Binder design against a Paenibacillus FeS cluster biogenesis protein

The target is an FeS cluster biogenesis domain-containing protein from Paenibacillus, and the sequence used may represent just one domain.

Target sequence: MQITMTDGAVEQIKNKLPAGDGELKLAFDTEDCGCAVTGVPTLWITDRPNKQDVRAEGTPIPVWYDKHHELYFEDRMTLDYEPSRGDFVLKSRGQIYNAKMRLVDKRQQH

The starting binder is an 87-residue helical miniprotein: SPERRELLDLLEETKKKLEELAEKNEDSNDYLKEVIKTLEELEKKYPDPDFQKLVRYVKQLIERIIERNYPQEEVLVYMQQIIEIVQ

Folding the sequences together gives this model.
Amino acid sequence: MQITMTDGAVEQIKNKLPAGDGELKLAFDTEDCGCAVTGVPTLWITDRPNKQDVRAEGTPIPVWYDKHHELYFEDRMTLDYEPSRGDFVLKSRGQIYNAKMRLVDKRQQH
Amino acid sequence: SPERRELLDLLEETKKKLEELAEKNEDSNDYLKEVIKTLEELEKKYPDPDFQKLVRYVKQLIERIIERNYPQEEVLVYMQQIIEIVQ
Repeated sequence: MQITMTDGAVEQIKNKLPAGDGELKLAFDTEDCGCAVTGVPTLWITDRPNKQDVRAEGTPIPVWYDKHHELYFEDRMTLDYEPSRGDFVLKSRGQIYNAKMRLVDKRQQH
Repeated sequence: SPERRELLDLLEETKKKLEELAEKNEDSNDYLKEVIKTLEELEKKYPDPDFQKLVRYVKQLIERIIERNYPQEEVLVYMQQIIEIVQ
């Protein structure tokens, strides 16, 4: 699975994730909302990749995803950032997967 | 819902057949193409647009399994994931 990051997206991720201070994961939230869509992609900051996680190709910042979620995504996608809204955008040539995607830090230790 | 049950029954039958093909070390793609045709018939059978969207999504996922030519053990994992989506 190949993800192209735009320069704006890279800059925003670096601001929230200094090098060596965590891992970036493309998660697929499967919460049942009662609609035909079974999940929504989300960006997470995690402490470490899980055993099922694999790296996406073509990213200047490492991005992990669960191998079993590969079925839900096209082979080639773009991760963009819309500065006027402060949103990340995950899209392909044919569709928008999430136009209002947030970067969520899951590393909270309690 | 009877339409959702019919879809689940089709997917459970599909998984069972895929398990049989894997045991015989036989390719699954020709059978999956038949399943796609059955899904197209199921979509036409029921007028509920939400159900039709679910069937089209399931069909799209099965088309990706065929196109990406996953190993048989991965096809079984993906088929179970599709069943869980519909449940």

The site runs from target K67 to D75, with E70, L71 and Y72 in a helical turn, and takes in a neighbouring loop around V37. The starting binder approaches it with helices 3 and 4 and the loop between them. All structures and binding effects here are computed, and none has been tested experimentally. Mutations always refer to the binder, and each variant is made from and compared with the reference, the best design up to that point.

1. R68L+Q81N+I85V is predicted to associate far less readily than the starting design, which remains the reference. Binder R68 hydrogen-bonds to the backbone of target E70 and F73 and forms a salt bridge with target D75, none of which leucine can do. The shorter side chains at binder 81 and 85 may also fall short of target Y72. No reliable complex emerges, so these explanations are inferences.

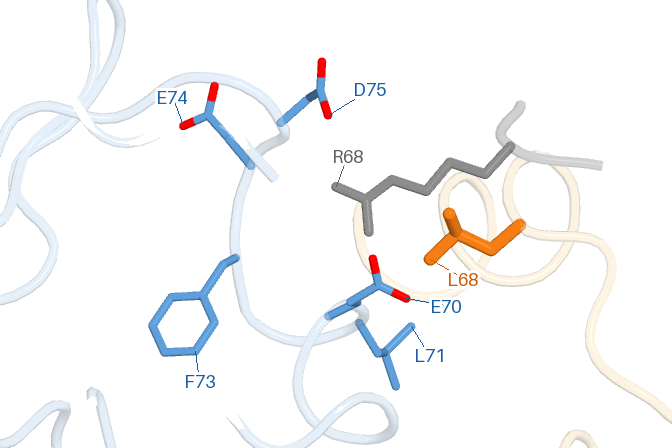
Binder R68L near target E70, L71 and F73–D75, with the old side chain gray, the new one orange and target residues blue. The close-ups each come from a single predicted structure, whose polar contacts are dashed; some don't hold up in repeat predictions, and the text doesn't count them.

2. I65M+E84L behaves as an improved binder in the model. Binder M65 lies against target L71 as the isoleucine did, while L84 grazes target V37, where the glutamate had no steady contact. Binder Y78 gains a hydrogen bond to the backbone of target L71, although R64 and Q81 each lose a backbone bond. A less polar surface beside the target's valine may help, but the two mutations cannot be separated. This becomes the reference.

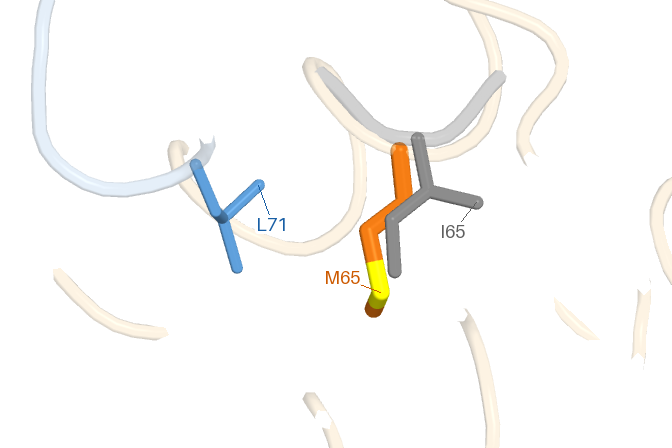
Binder I65M beside target L71.

3. With Y78S+I85T, predicted binding is far worse. On helix 4, binder Y78 covers target H68 and L71 and hydrogen-bonds to the backbone of target K67 and L71, whereas serine only brushes that leucine. Binder T85 likewise keeps only glancing contact with target V37, T38 and Y72. Small polar side chains probably leave too much of this surface uncovered.

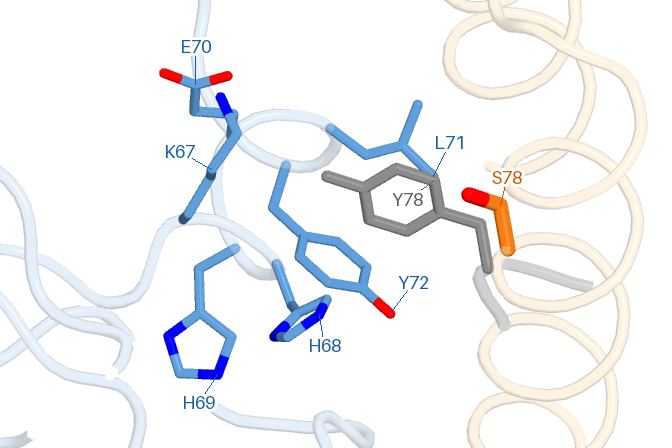
Binder Y78S with target K67 through Y72.

4. Computed affinity after L61H+L84R is much lower, and the binder cannot be placed reliably. Binder L61, on helix 3, normally rests against target L71 and Y72, a greasy patch likely to suit histidine poorly. Arginine at binder 84 also puts a charge where leucine skimmed target V37.

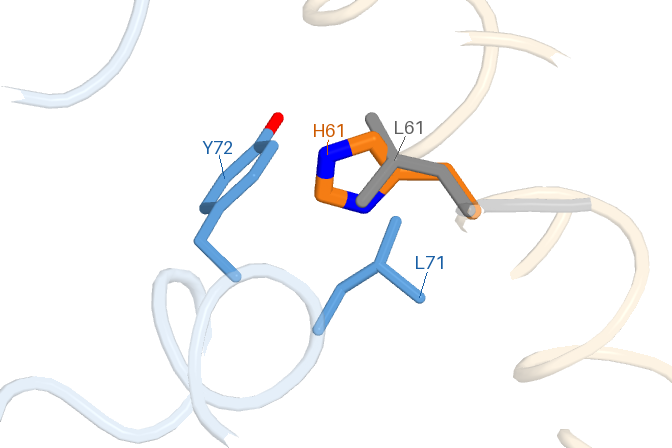
Binder L61H beside target L71 and Y72, with the variant laid onto the earlier design's pose.

5. L61K+M65I is expected to associate far less readily than the reference, with no trustworthy pose. The starting design tolerated isoleucine at binder 65, so suspicion falls on the lysine. Burying its charge against target L71 and Y72 would be costly.

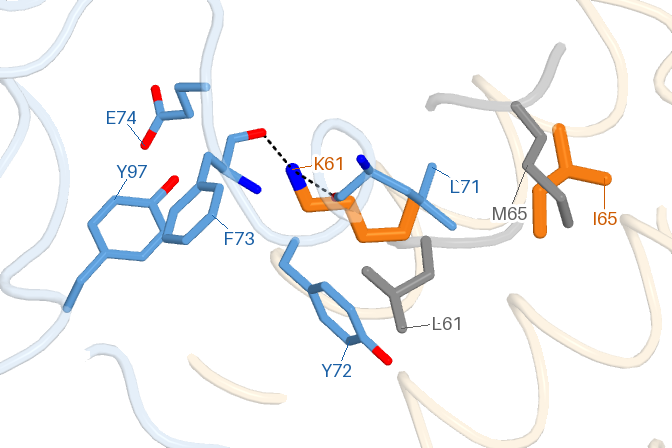
Binder L61K+M65I with target L71 through E74 and Y97.

6. R68H+I85V comes out as a severely compromised binder in the prediction, with no settled binding mode. Histidine is shorter than arginine and mostly neutral, so it is unlikely to bridge the target's E70 and F73 backbone and D75 carboxylate. Valine also trims the binder side chain that meets target V37, T38 and Y72.

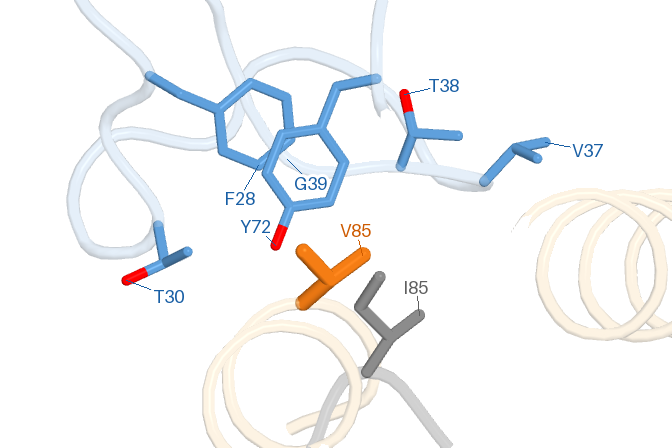
Binder I85V with target F28, T30, V37 through G39 and Y72.

7. For Y57F+L61F+Y70F, the model gives far worse binding and an uncertain pose. Binder Y70, in the loop, loses the hydroxyl suited to its hydrogen bond with target E70, while binder Y57 had little contact to lose. Phenylalanine keeps binder 61 hydrophobic, but its ring may fit poorly against target L71 and Y72.

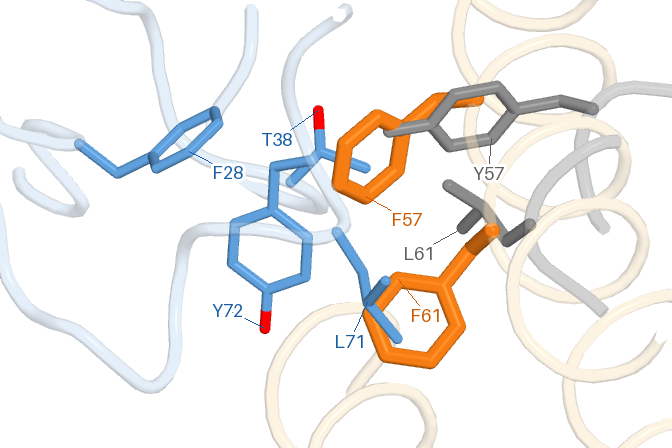
Binder Y57F+L61F with target F28, T38, L71 and Y72.

8. Predicted affinity drops sharply with R64K+Q81M, and no dependable complex forms. Binder R64 lies along target L71 and hydrogen-bonds to its backbone, and lysine keeps the charge but lacks the flat guanidinium group. Methionine cannot reproduce the hydrogen bond from binder Q81 to target Y72. Either loss could be responsible.

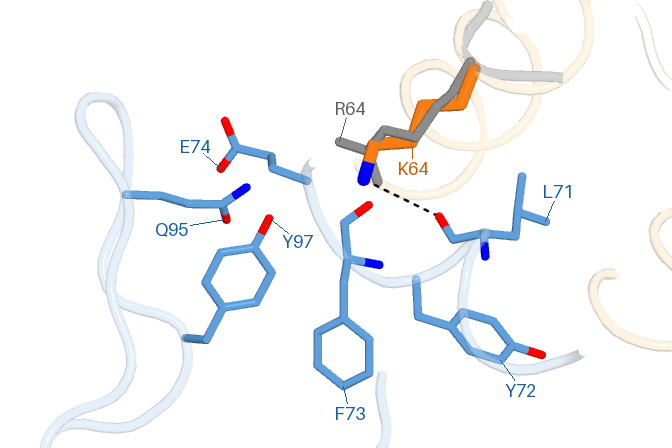
Binder R64K with target L71 through E74, Q95 and Y97.

9. L61F+R68S associates far less readily in the calculation, again without a credible pose. Serine has neither the reach nor the charge for binder R68's bonds to target E70, F73 and D75. The ring at binder 61 may add crowding at target L71 and Y72.

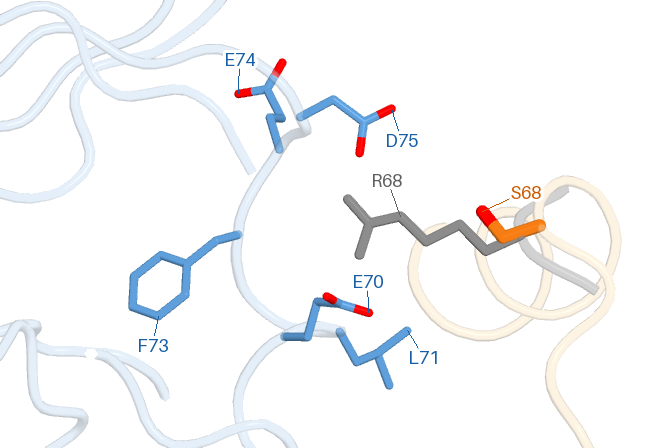
Binder R68S near target E70, L71 and F73–D75, with the variant laid onto the earlier design's pose.

10. L61M+L84F is modelled as a weaker binder. Binder M61 still meets target L71 and Y72, while F84 grazes target T30 instead of V37. Binder Y57 and R64 gain hydrogen bonds to the backbone of target Y72, but binder Y78 loses its bond to that of L71. The interface appears to shift, and the new bonds bring no net benefit.

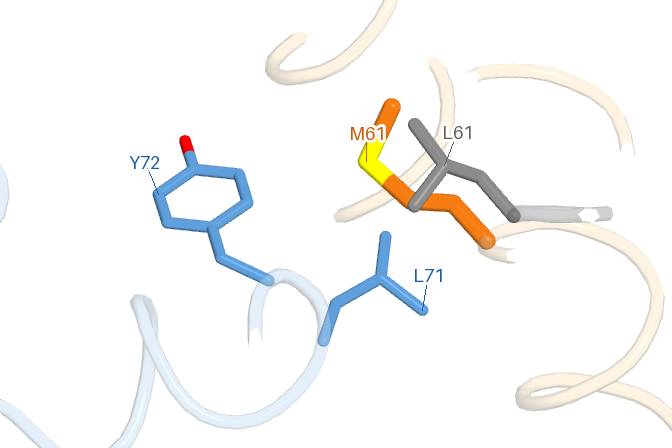
Binder L61M beside target L71 and Y72.

11. Y57K+L61M+Y78I is expected to bind far worse, and its placement is unresolved. Isoleucine at binder 78 offers neither a ring to cover target H68 and L71 nor a hydroxyl for the backbone. Since binder M61 allowed a pose in the previous variant and Y57 is peripheral, Y78I is the likeliest culprit, though it is not isolated.

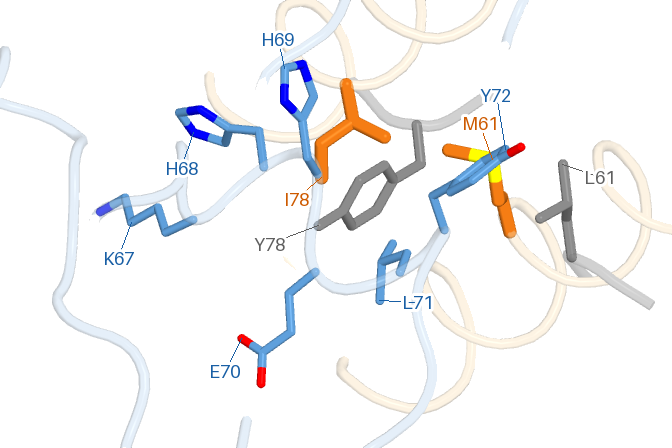
Binder Y78I+L61M with target K67 through Y72.

12. Modelled affinity after L61F+Y78E is much lower, with no convincing complex. Glutamate replaces the ring of binder Y78 with a charge facing target L71, and it cannot donate hydrogen bonds to backbone carbonyls. Phenylalanine at binder 61 may again contribute.

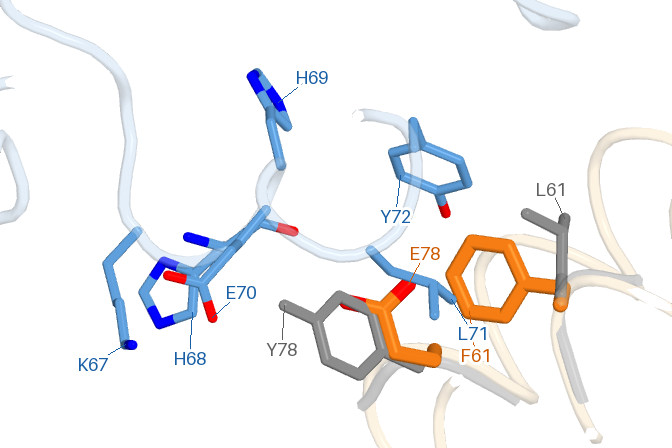
Binder Y78E+L61F with target K67 through Y72, with the variant laid onto the earlier design's pose.

13. E74D+I82F is predicted to associate more readily than the reference. Binder D74 hydrogen-bonds to target H68, where the longer glutamate had no steady partner. Binder F82 sits against target L71 and Y72, whereas isoleucine only skimmed the leucine. Binder Y70, V77 and Y78 also gain contact with target L71, H68 and Y72, respectively. The ring plausibly fills spare room while the aspartate secures the edge, and both are carried into the new reference.

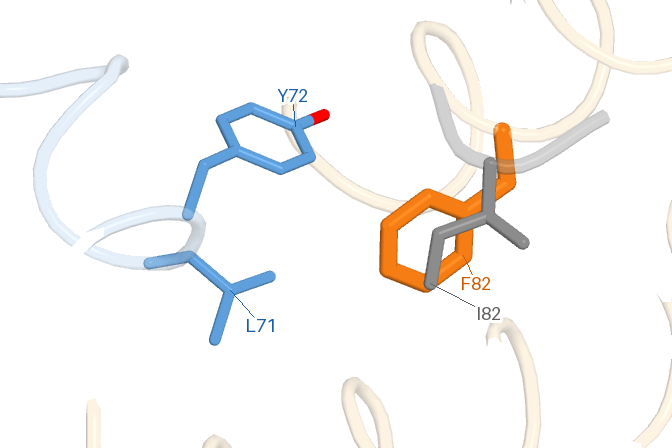
Binder I82F beside target L71 and Y72.

14. R4H+Y57F behaves as a poorer binder in the model. Binder position 4, on helix 1, has no steady target contact before or after. Binder F57 settles against target T38 instead of brushing Y72, and binder I85 loses contact with target V37. These small shifts do not clearly explain the decline.

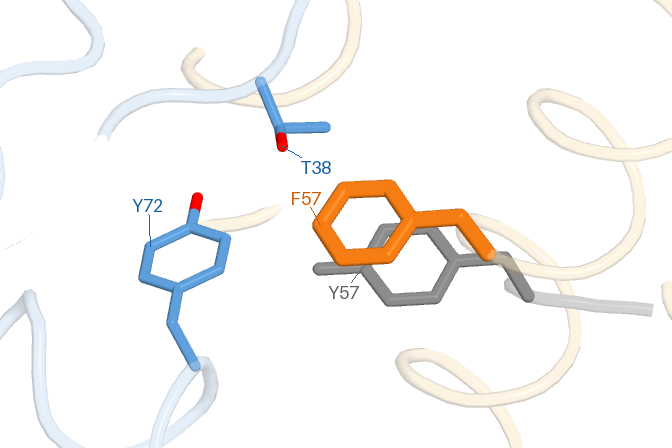
Binder Y57F with target T38 and Y72.

15. With L54Y+Y78W, computed binding is far worse. Binder W78 still covers target H68, L71 and Y72, but trades tyrosine's hydrogen bonds to the backbone of target K67 and L71 for one to that of H68. Binder 54 switches from target V37 to C35, and binder Q81 loses its backbone bond to target H68 and its packing with Y72. This suggests that an aromatic ring at 78 is not enough, although L54Y may share the blame.

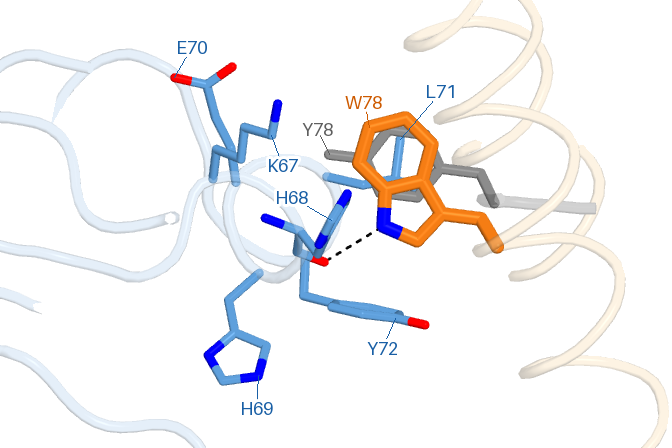
Binder Y78W with target K67 through Y72.

16. Predicted affinity after L18A+M79I+I85M is higher. Binder 18 and 79 make no steady target contact in either form. Binder M85 only grazes target V37, where isoleucine lay against A36, V37 and Y72, while binder Q81 gains contact with that valine. The contacts do not explain the gain, which might instead reflect packing within the binder. All three mutations enter the reference.

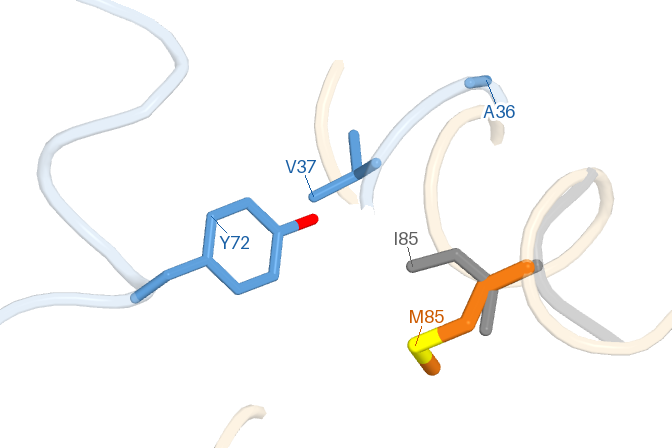
Binder I85M with target A36, V37 and Y72.

17. L21F+K53A is expected to associate about as readily as the reference, which is retained. Neither position, on binder helices 1 and 3, makes steady contact with the target before or after mutation, consistent with the lack of a clear effect.

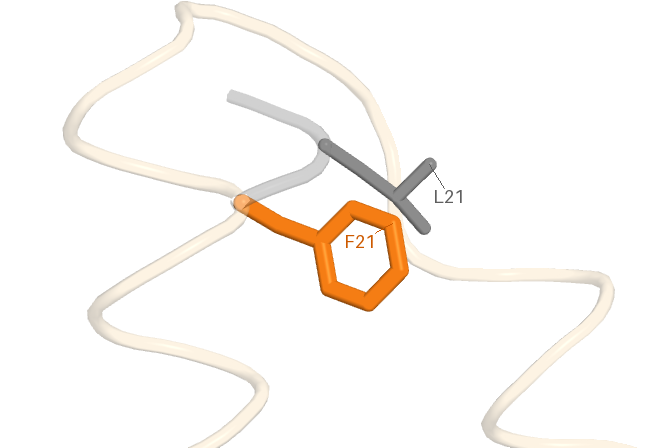
Binder L21F, with no target residue close enough to be drawn.

The best design overall is variant 16, carrying L18A+I65M+E74D+M79I+I82F+E84L+I85M. It is predicted to bind far better than the start, and its interface is modelled with confidence.

Final sequence: SPERRELLDLLEETKKKAEELAEKNEDSNDYLKEVIKTLEELEKKYPDPDFQKLVRYVKQLIERMIERNYPQEDVLVYIQQFILMVQ

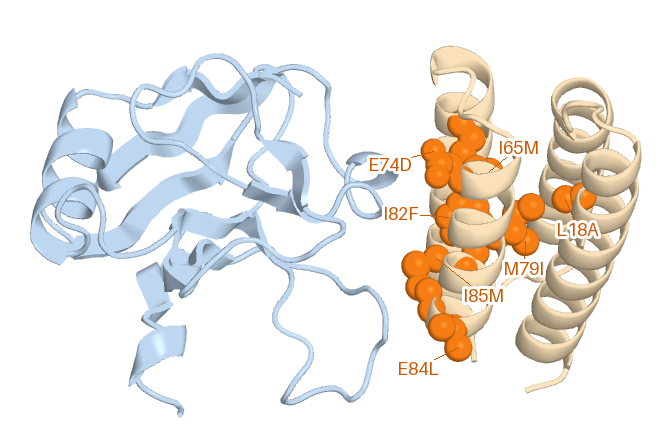
The final complex, with the target pale blue, the binder pale orange and side chains that differ from the start as orange spheres.

The predictions favor a close hydrophobic fit around target L71 and Y72, supplied by leucine at binder 61, tyrosine at 78 and phenylalanine at 82. Binder Y78 also hydrogen-bonds to the target backbone, as do arginines at binder 64 and 68, with R68 reaching target D75 as well. At the rim, the favored binder residues are Y70 for target E70, D74 and V77 for target H68, Q81 for target H68 and Y72, and L84 beside target A36.

Since mutations always came in combination, preferences at single positions remain inferences. With that caveat, the models argue against polar, charged or aromatic side chains at binder 61, against replacing Y78 even with another ring, and against giving up either arginine or the hydrogen bonds of Y70 and Q81.